# Side-chain replacements in a minibinder against a colicin transporter

The target is a colicin transporter from Enterobacteriaceae.

Target sequence: MKLSPKAAIEVCEEATRRGIFISVIEAGYWHNPGFQTDMHHRWDSKTRLEREGNFKKNNELAIENIDEDTSEGYTAFIITIVNI

Starting binder sequence: LKYREEKIDNKIYKIAIFPLAKKRINKKGELIYPRASLEIVTDDEGDVKLFIRIAYVYLDLKTKEETIFTLALQEIKSEEEFLKIFAKYAKKFQ

All structures and binding outcomes here are computational estimates, and none has been measured.

## The binder's strands and the edges of the interface

Q: What happens with D43G, in the binder's fourth strand?

A: The replacement is predicted to be harmful, so the starting design remains the running best. D43 only grazes target K46 and T47, and glycine makes no lasting contact. Nearby, binder D44 and D47 lose their salt bridges to target K46 and R51, although D47 gains a hydrogen bond to T47. Glycine's flexibility may unsettle this acidic stretch.

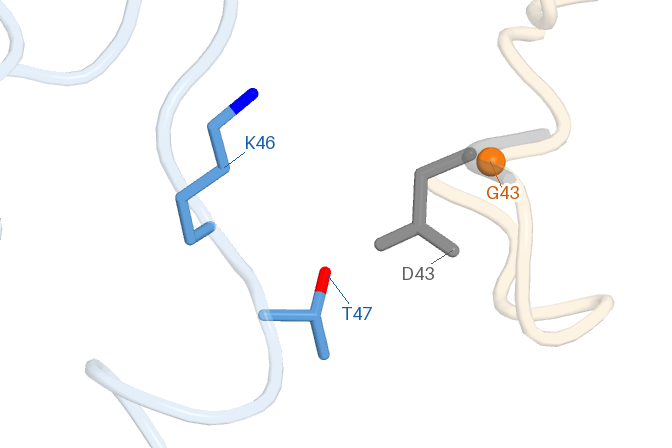
Binder D43G beside target K46 and T47, with the old side chain gray, the new one orange and target residues blue, as in all close-ups. The close-ups each come from a single predicted structure, whose polar contacts are dashed; a bond that most other predictions lack is treated as absent in the text.

Q: How does F69L fare in the sixth strand?

A: It is predicted to be harmless, with no real gain, and is not kept. The phenylalanine ring rests against target H31, G34, F35 and Q36. Leucine reaches all but F35, which suggests that a smaller hydrophobic group covers this patch adequately.

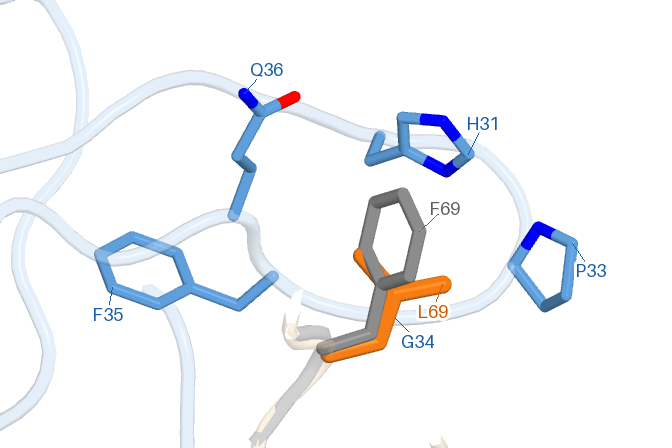
Binder F69L with target H31, P33, G34, F35 and Q36.

Q: What does K11N do in the second strand?

A: The predicted effect is positive, and this variant becomes the running best. K11 forms a salt bridge with target D44, which asparagine only brushes. Binder Y13, already hydrogen-bonded to D44, now also lies against it, while binder E75 loses a hydrogen bond to target S23. The shorter side chain may let the tyrosine settle closer, but the contacts do not clearly explain the gain.

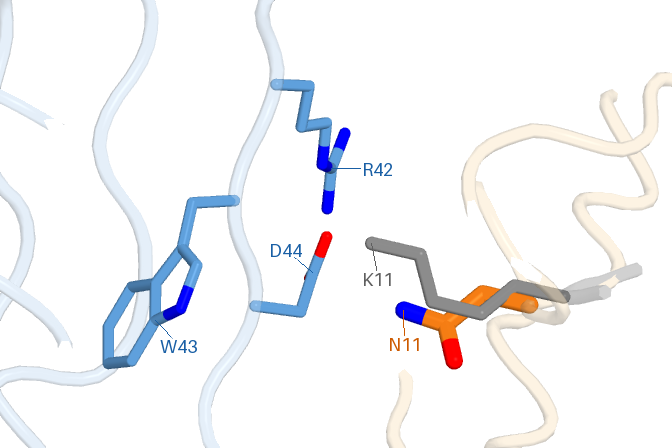
Binder K11N with target R42, W43 and D44.

Q: With N11 in place, what comes of E75A in the sixth strand?

A: The predicted effect is neutral, and the running best stands. E75 now hydrogen-bonds to target N83 through the backbone, whereas alanine just skims T80. Elsewhere, binder Y58 and F69 pick up contact with target P33. The glutamate side chain appears to contribute little.

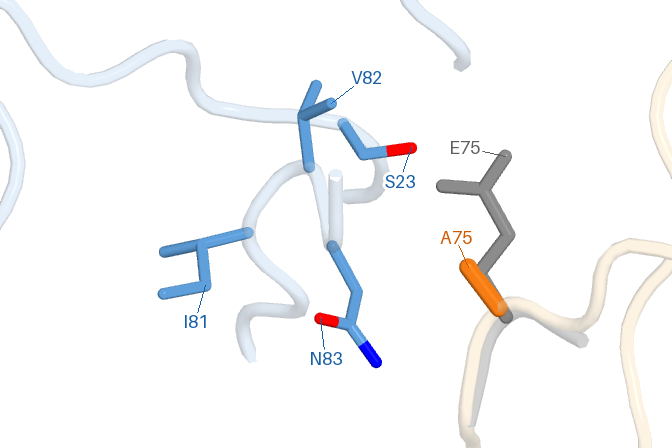
Binder E75A with target S23, I81, V82 and N83.

Q: Does A72G, in the same strand, make a difference?

A: This step is predicted to be harmless but no help, and it is set aside. Neither residue keeps contact with the target, so losing the methyl group removes nothing from the interface.

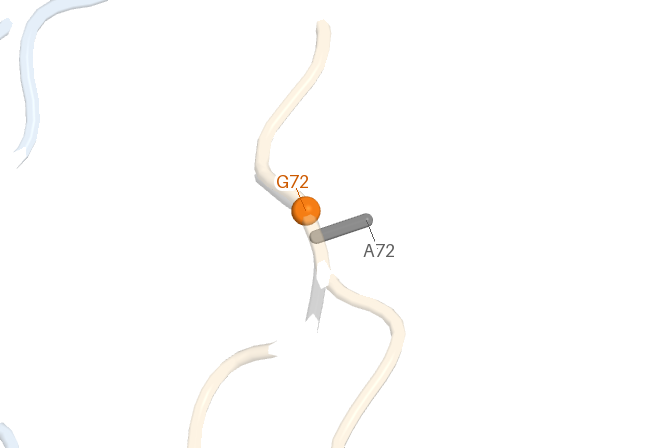
Binder A72G, with no target residue near enough to draw.

## The binder's loops

Q: What follows from E45K, in the loop between the fourth and fifth strands?

A: It is predicted to be severely harmful and is dropped. E45 lies against R48 in a target helix and forms a salt bridge with it. With lysine, the binder cannot be placed reliably, so its new contacts are unknown. The likely cause is that the charge reversal turns attraction to the arginine into repulsion.

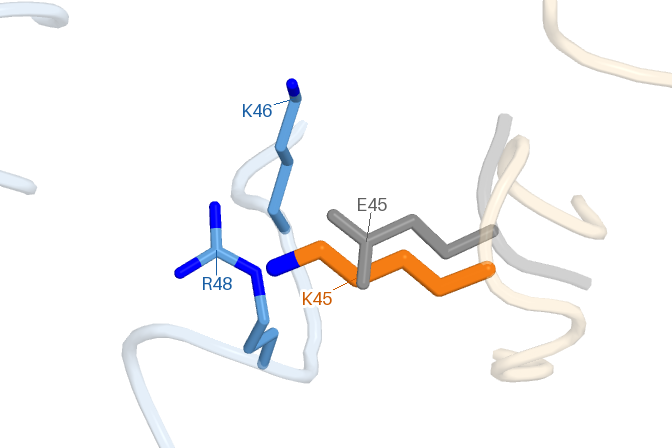
Binder E45K near target K46 and R48, with the variant laid onto the earlier design's pose.

Q: And K28N, in another loop?

A: Predicted binding is essentially unchanged, as is the running best. Neither lysine nor asparagine engages the target here, which probably explains why this charge can go.

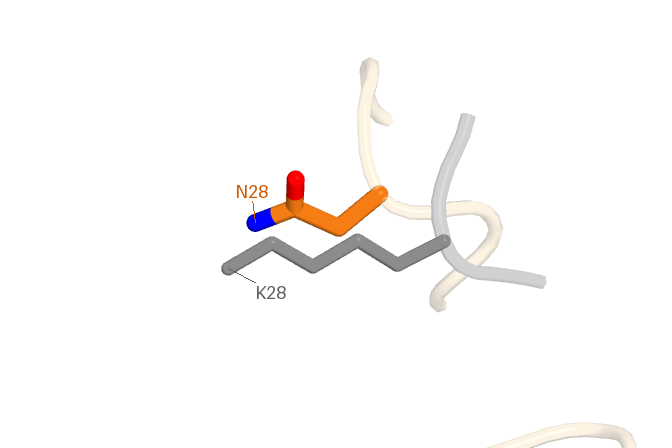
Binder K28N, with the old binder laid onto the new pose and no target residue close enough to draw.

## The sixth strand and the target surface opposite

Q: What is the effect of E75R?

A: It is predicted to be very helpful, and K11N/E75R becomes the running best. In place of the backbone hydrogen bond to target N83, arginine makes a hydrogen bond to S23, a salt bridge with E50 and close contact with V82. Binder K49 gives up its own bridge to E50, and binder D43 loses a hydrogen bond to the target's T47 backbone. Arginine seems to suit the site because its long stem can lie along the valine while its charged tip reaches polar partners.

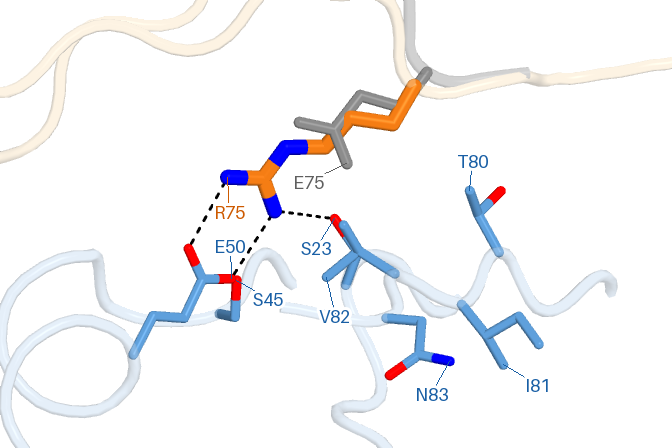
Binder E75R with target S23, S45, E50, T80, V82 and neighboring residues.

Q: From there, how does R75I compare?

A: The predicted effect is strongly negative, so arginine stays. Isoleucine only grazes target S23 and T80, losing the hydrogen bond, the salt bridge and the V82 contact. Binder D43 regains its bond to target T47, evidently too little to compensate. Together with the alanine result, this suggests that a nonpolar side chain cannot supply arginine's reach and positive charge.

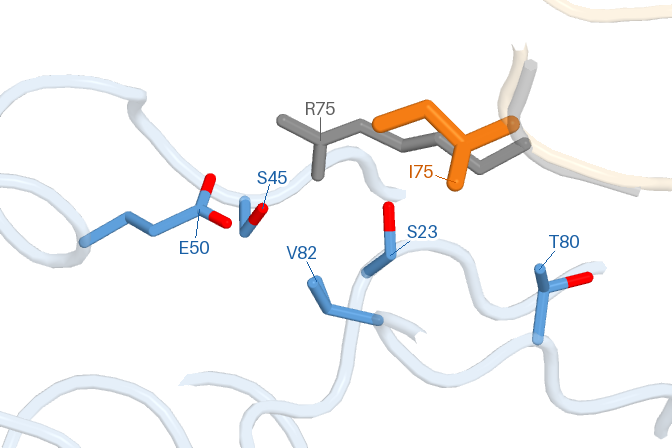
Binder R75I with target S23, S45, E50, T80 and V82.

Q: What about E65K, earlier in this strand?

A: The replacement is predicted to be harmless, without improving on the running best, and is left out. Neither side chain holds a contact with the target. Unlike position 45, this position has no charged partner across the interface, so its sign appears to matter little.

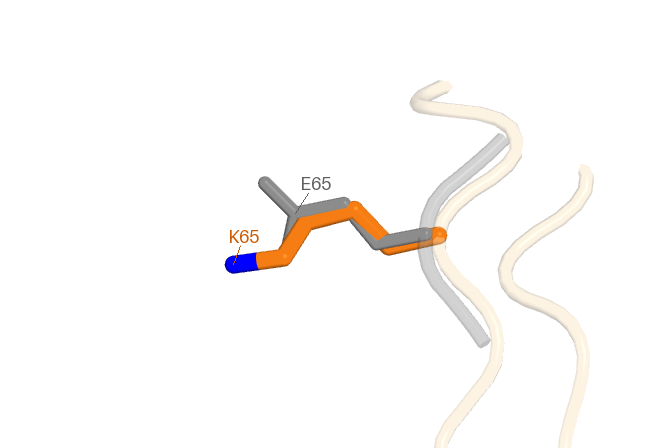
Binder E65K, with no target residue within drawing range.

Q: How does F69I turn out?

A: Its predicted effect is neutral, and F69 is retained. In the running best, the ring's only steady partner is target Q36. Isoleucine touches H31 and G34 as well, while binder T70 loses its packing against target T37. As with leucine, the patch seems to accept different hydrophobic shapes about equally.

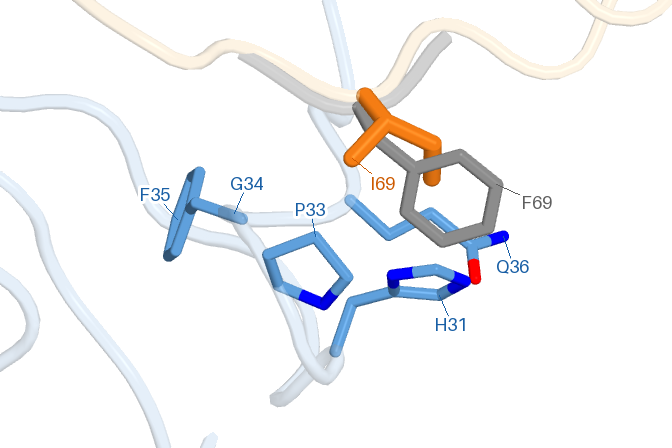
Binder F69I with target H31, P33, G34, F35 and Q36.

## The first and fifth strands

Q: What does K49G do in the fifth strand?

A: It is predicted to be harmful and is not carried forward. K49 hydrogen-bonds to both the backbone and the side chain of S45, in a target loop. Glycine reaches nothing, although binder D43 recovers its bond to the target's T47 backbone. The lysine seems useful even without its earlier bridge to target E50, though glycine may also loosen the strand.

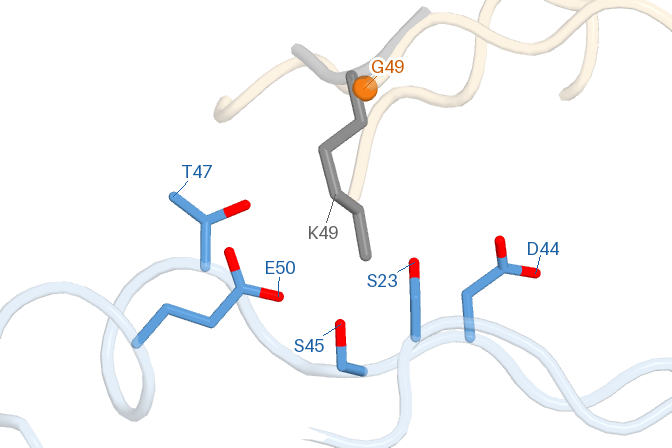
Binder K49G with target S23, D44, S45, T47 and E50.

Q: How does the first strand respond to E6K?

A: The predicted effect is negligible, and the running best holds. Glutamate brushes target H40 and lysine brushes M39, so neither charge finds a firm partner. Binder T70 again slips off target T37, at no apparent cost.

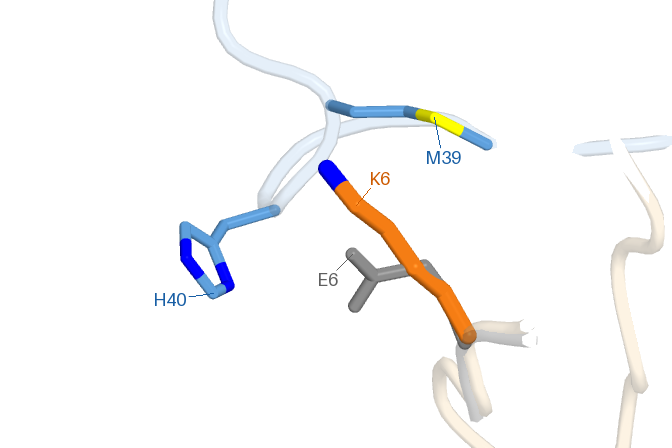
Binder E6K with target M39 and H40.

Q: What happens with I8V, two residues along?

A: This step is predicted to be harmless, though no better, so I8 remains. Isoleucine sits against target M39 and H40. Valine, one carbon smaller, keeps only M39, and binder T70 loses its packing with target T37. A hydrophobic contact with the methionine may be enough here.

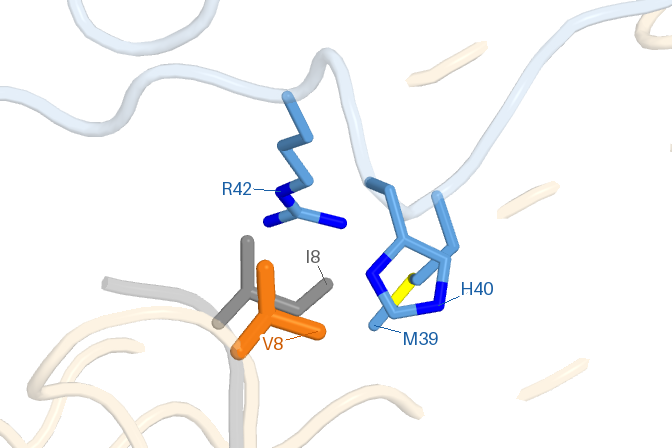
Binder I8V with target M39, H40 and R42.

Q: In the fifth strand, what comes of F51Y?

A: The predicted effect is neutral, and the replacement is not adopted. Phenylalanine lies against target V24. Tyrosine preserves that contact, touches T80 and adds a hydrogen bond to S23. The new bond may only repay the cost of taking a hydroxyl out of water.

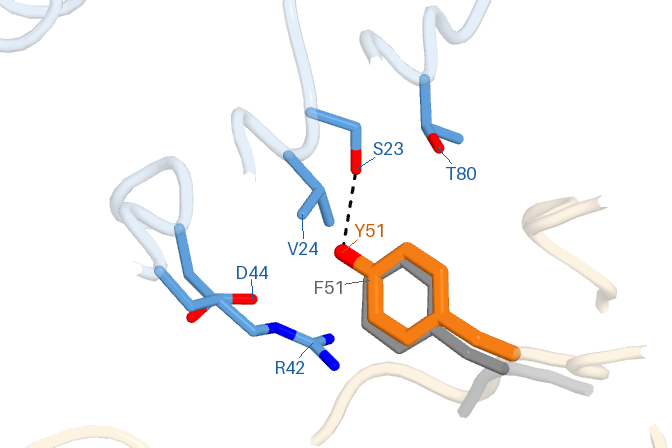
Binder F51Y with target S23, V24, R42, D44 and T80.

Q: Back in the first strand, how does E6Q fare?

A: It is predicted to make little difference, leaving the running best as it is. Glutamate grazes target H40, and glutamine grazes both M39 and H40. Binder T70 once more loses its packing against target T37. Negative, positive and neutral side chains all fare alike at position 6, as might be expected at the rim of an interface.

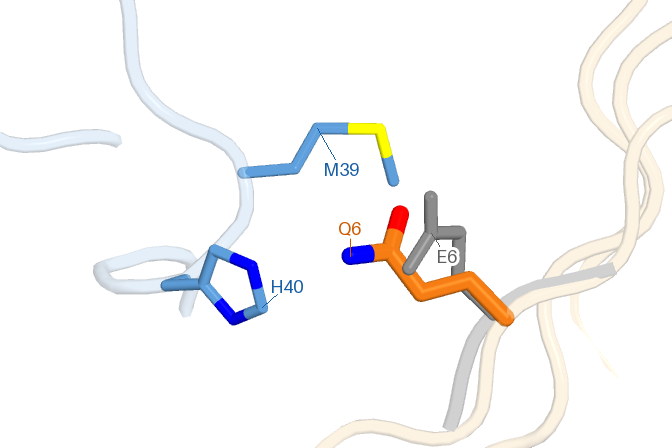
Binder E6Q with target M39 and H40.

## The complex as a whole

The best design overall is K11N/E75R. It is predicted to bind far better than the starting design, and its interface is modelled with confidence.

Final binder sequence: LKYREEKIDNNIYKIAIFPLAKKRINKKGELIYPRASLEIVTDDEGDVKLFIRIAYVYLDLKTKEETIFTLALQRIKSEEEFLKIFAKYAKKFQ

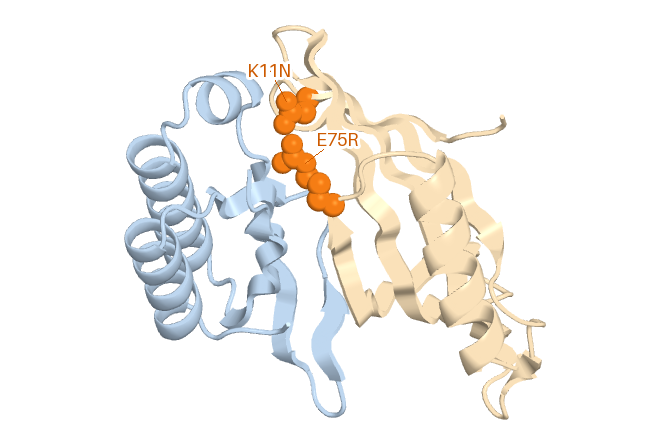
The final complex, with the target pale blue, the binder pale orange and the side chains that differ from the start as orange spheres.

The predictions favor long polar side chains with well-matched partners. Binder position 75 does best with arginine, which reaches target S23, E50 and V82 together. Position 45 favors an acid facing target R48, and position 49 a lysine that donates hydrogen bonds to target S45. At position 11, asparagine is preferred to lysine, even at the price of a salt bridge.

Hydrophobic contacts look more forgiving. Binder position 8 accepts isoleucine or valine against target M39, position 51 either phenylalanine or tyrosine over V24, and position 69 phenylalanine, leucine or isoleucine beside Q36.

Other modelled contacts go untested by replacement. Binder E39, D47 and R53 form salt bridges with target R42, R51 and E26, respectively. Binder Y13 lies against target R42 and D44, and binder L73 meets V24 and makes a backbone hydrogen bond to T80.

The replacements tried at binder positions 6, 28, 65 and 72 matter little. The predictions argue against lysine at 45, glycine at 43 or 49, and trading the arginine at 75 for a shorter nonpolar side chain.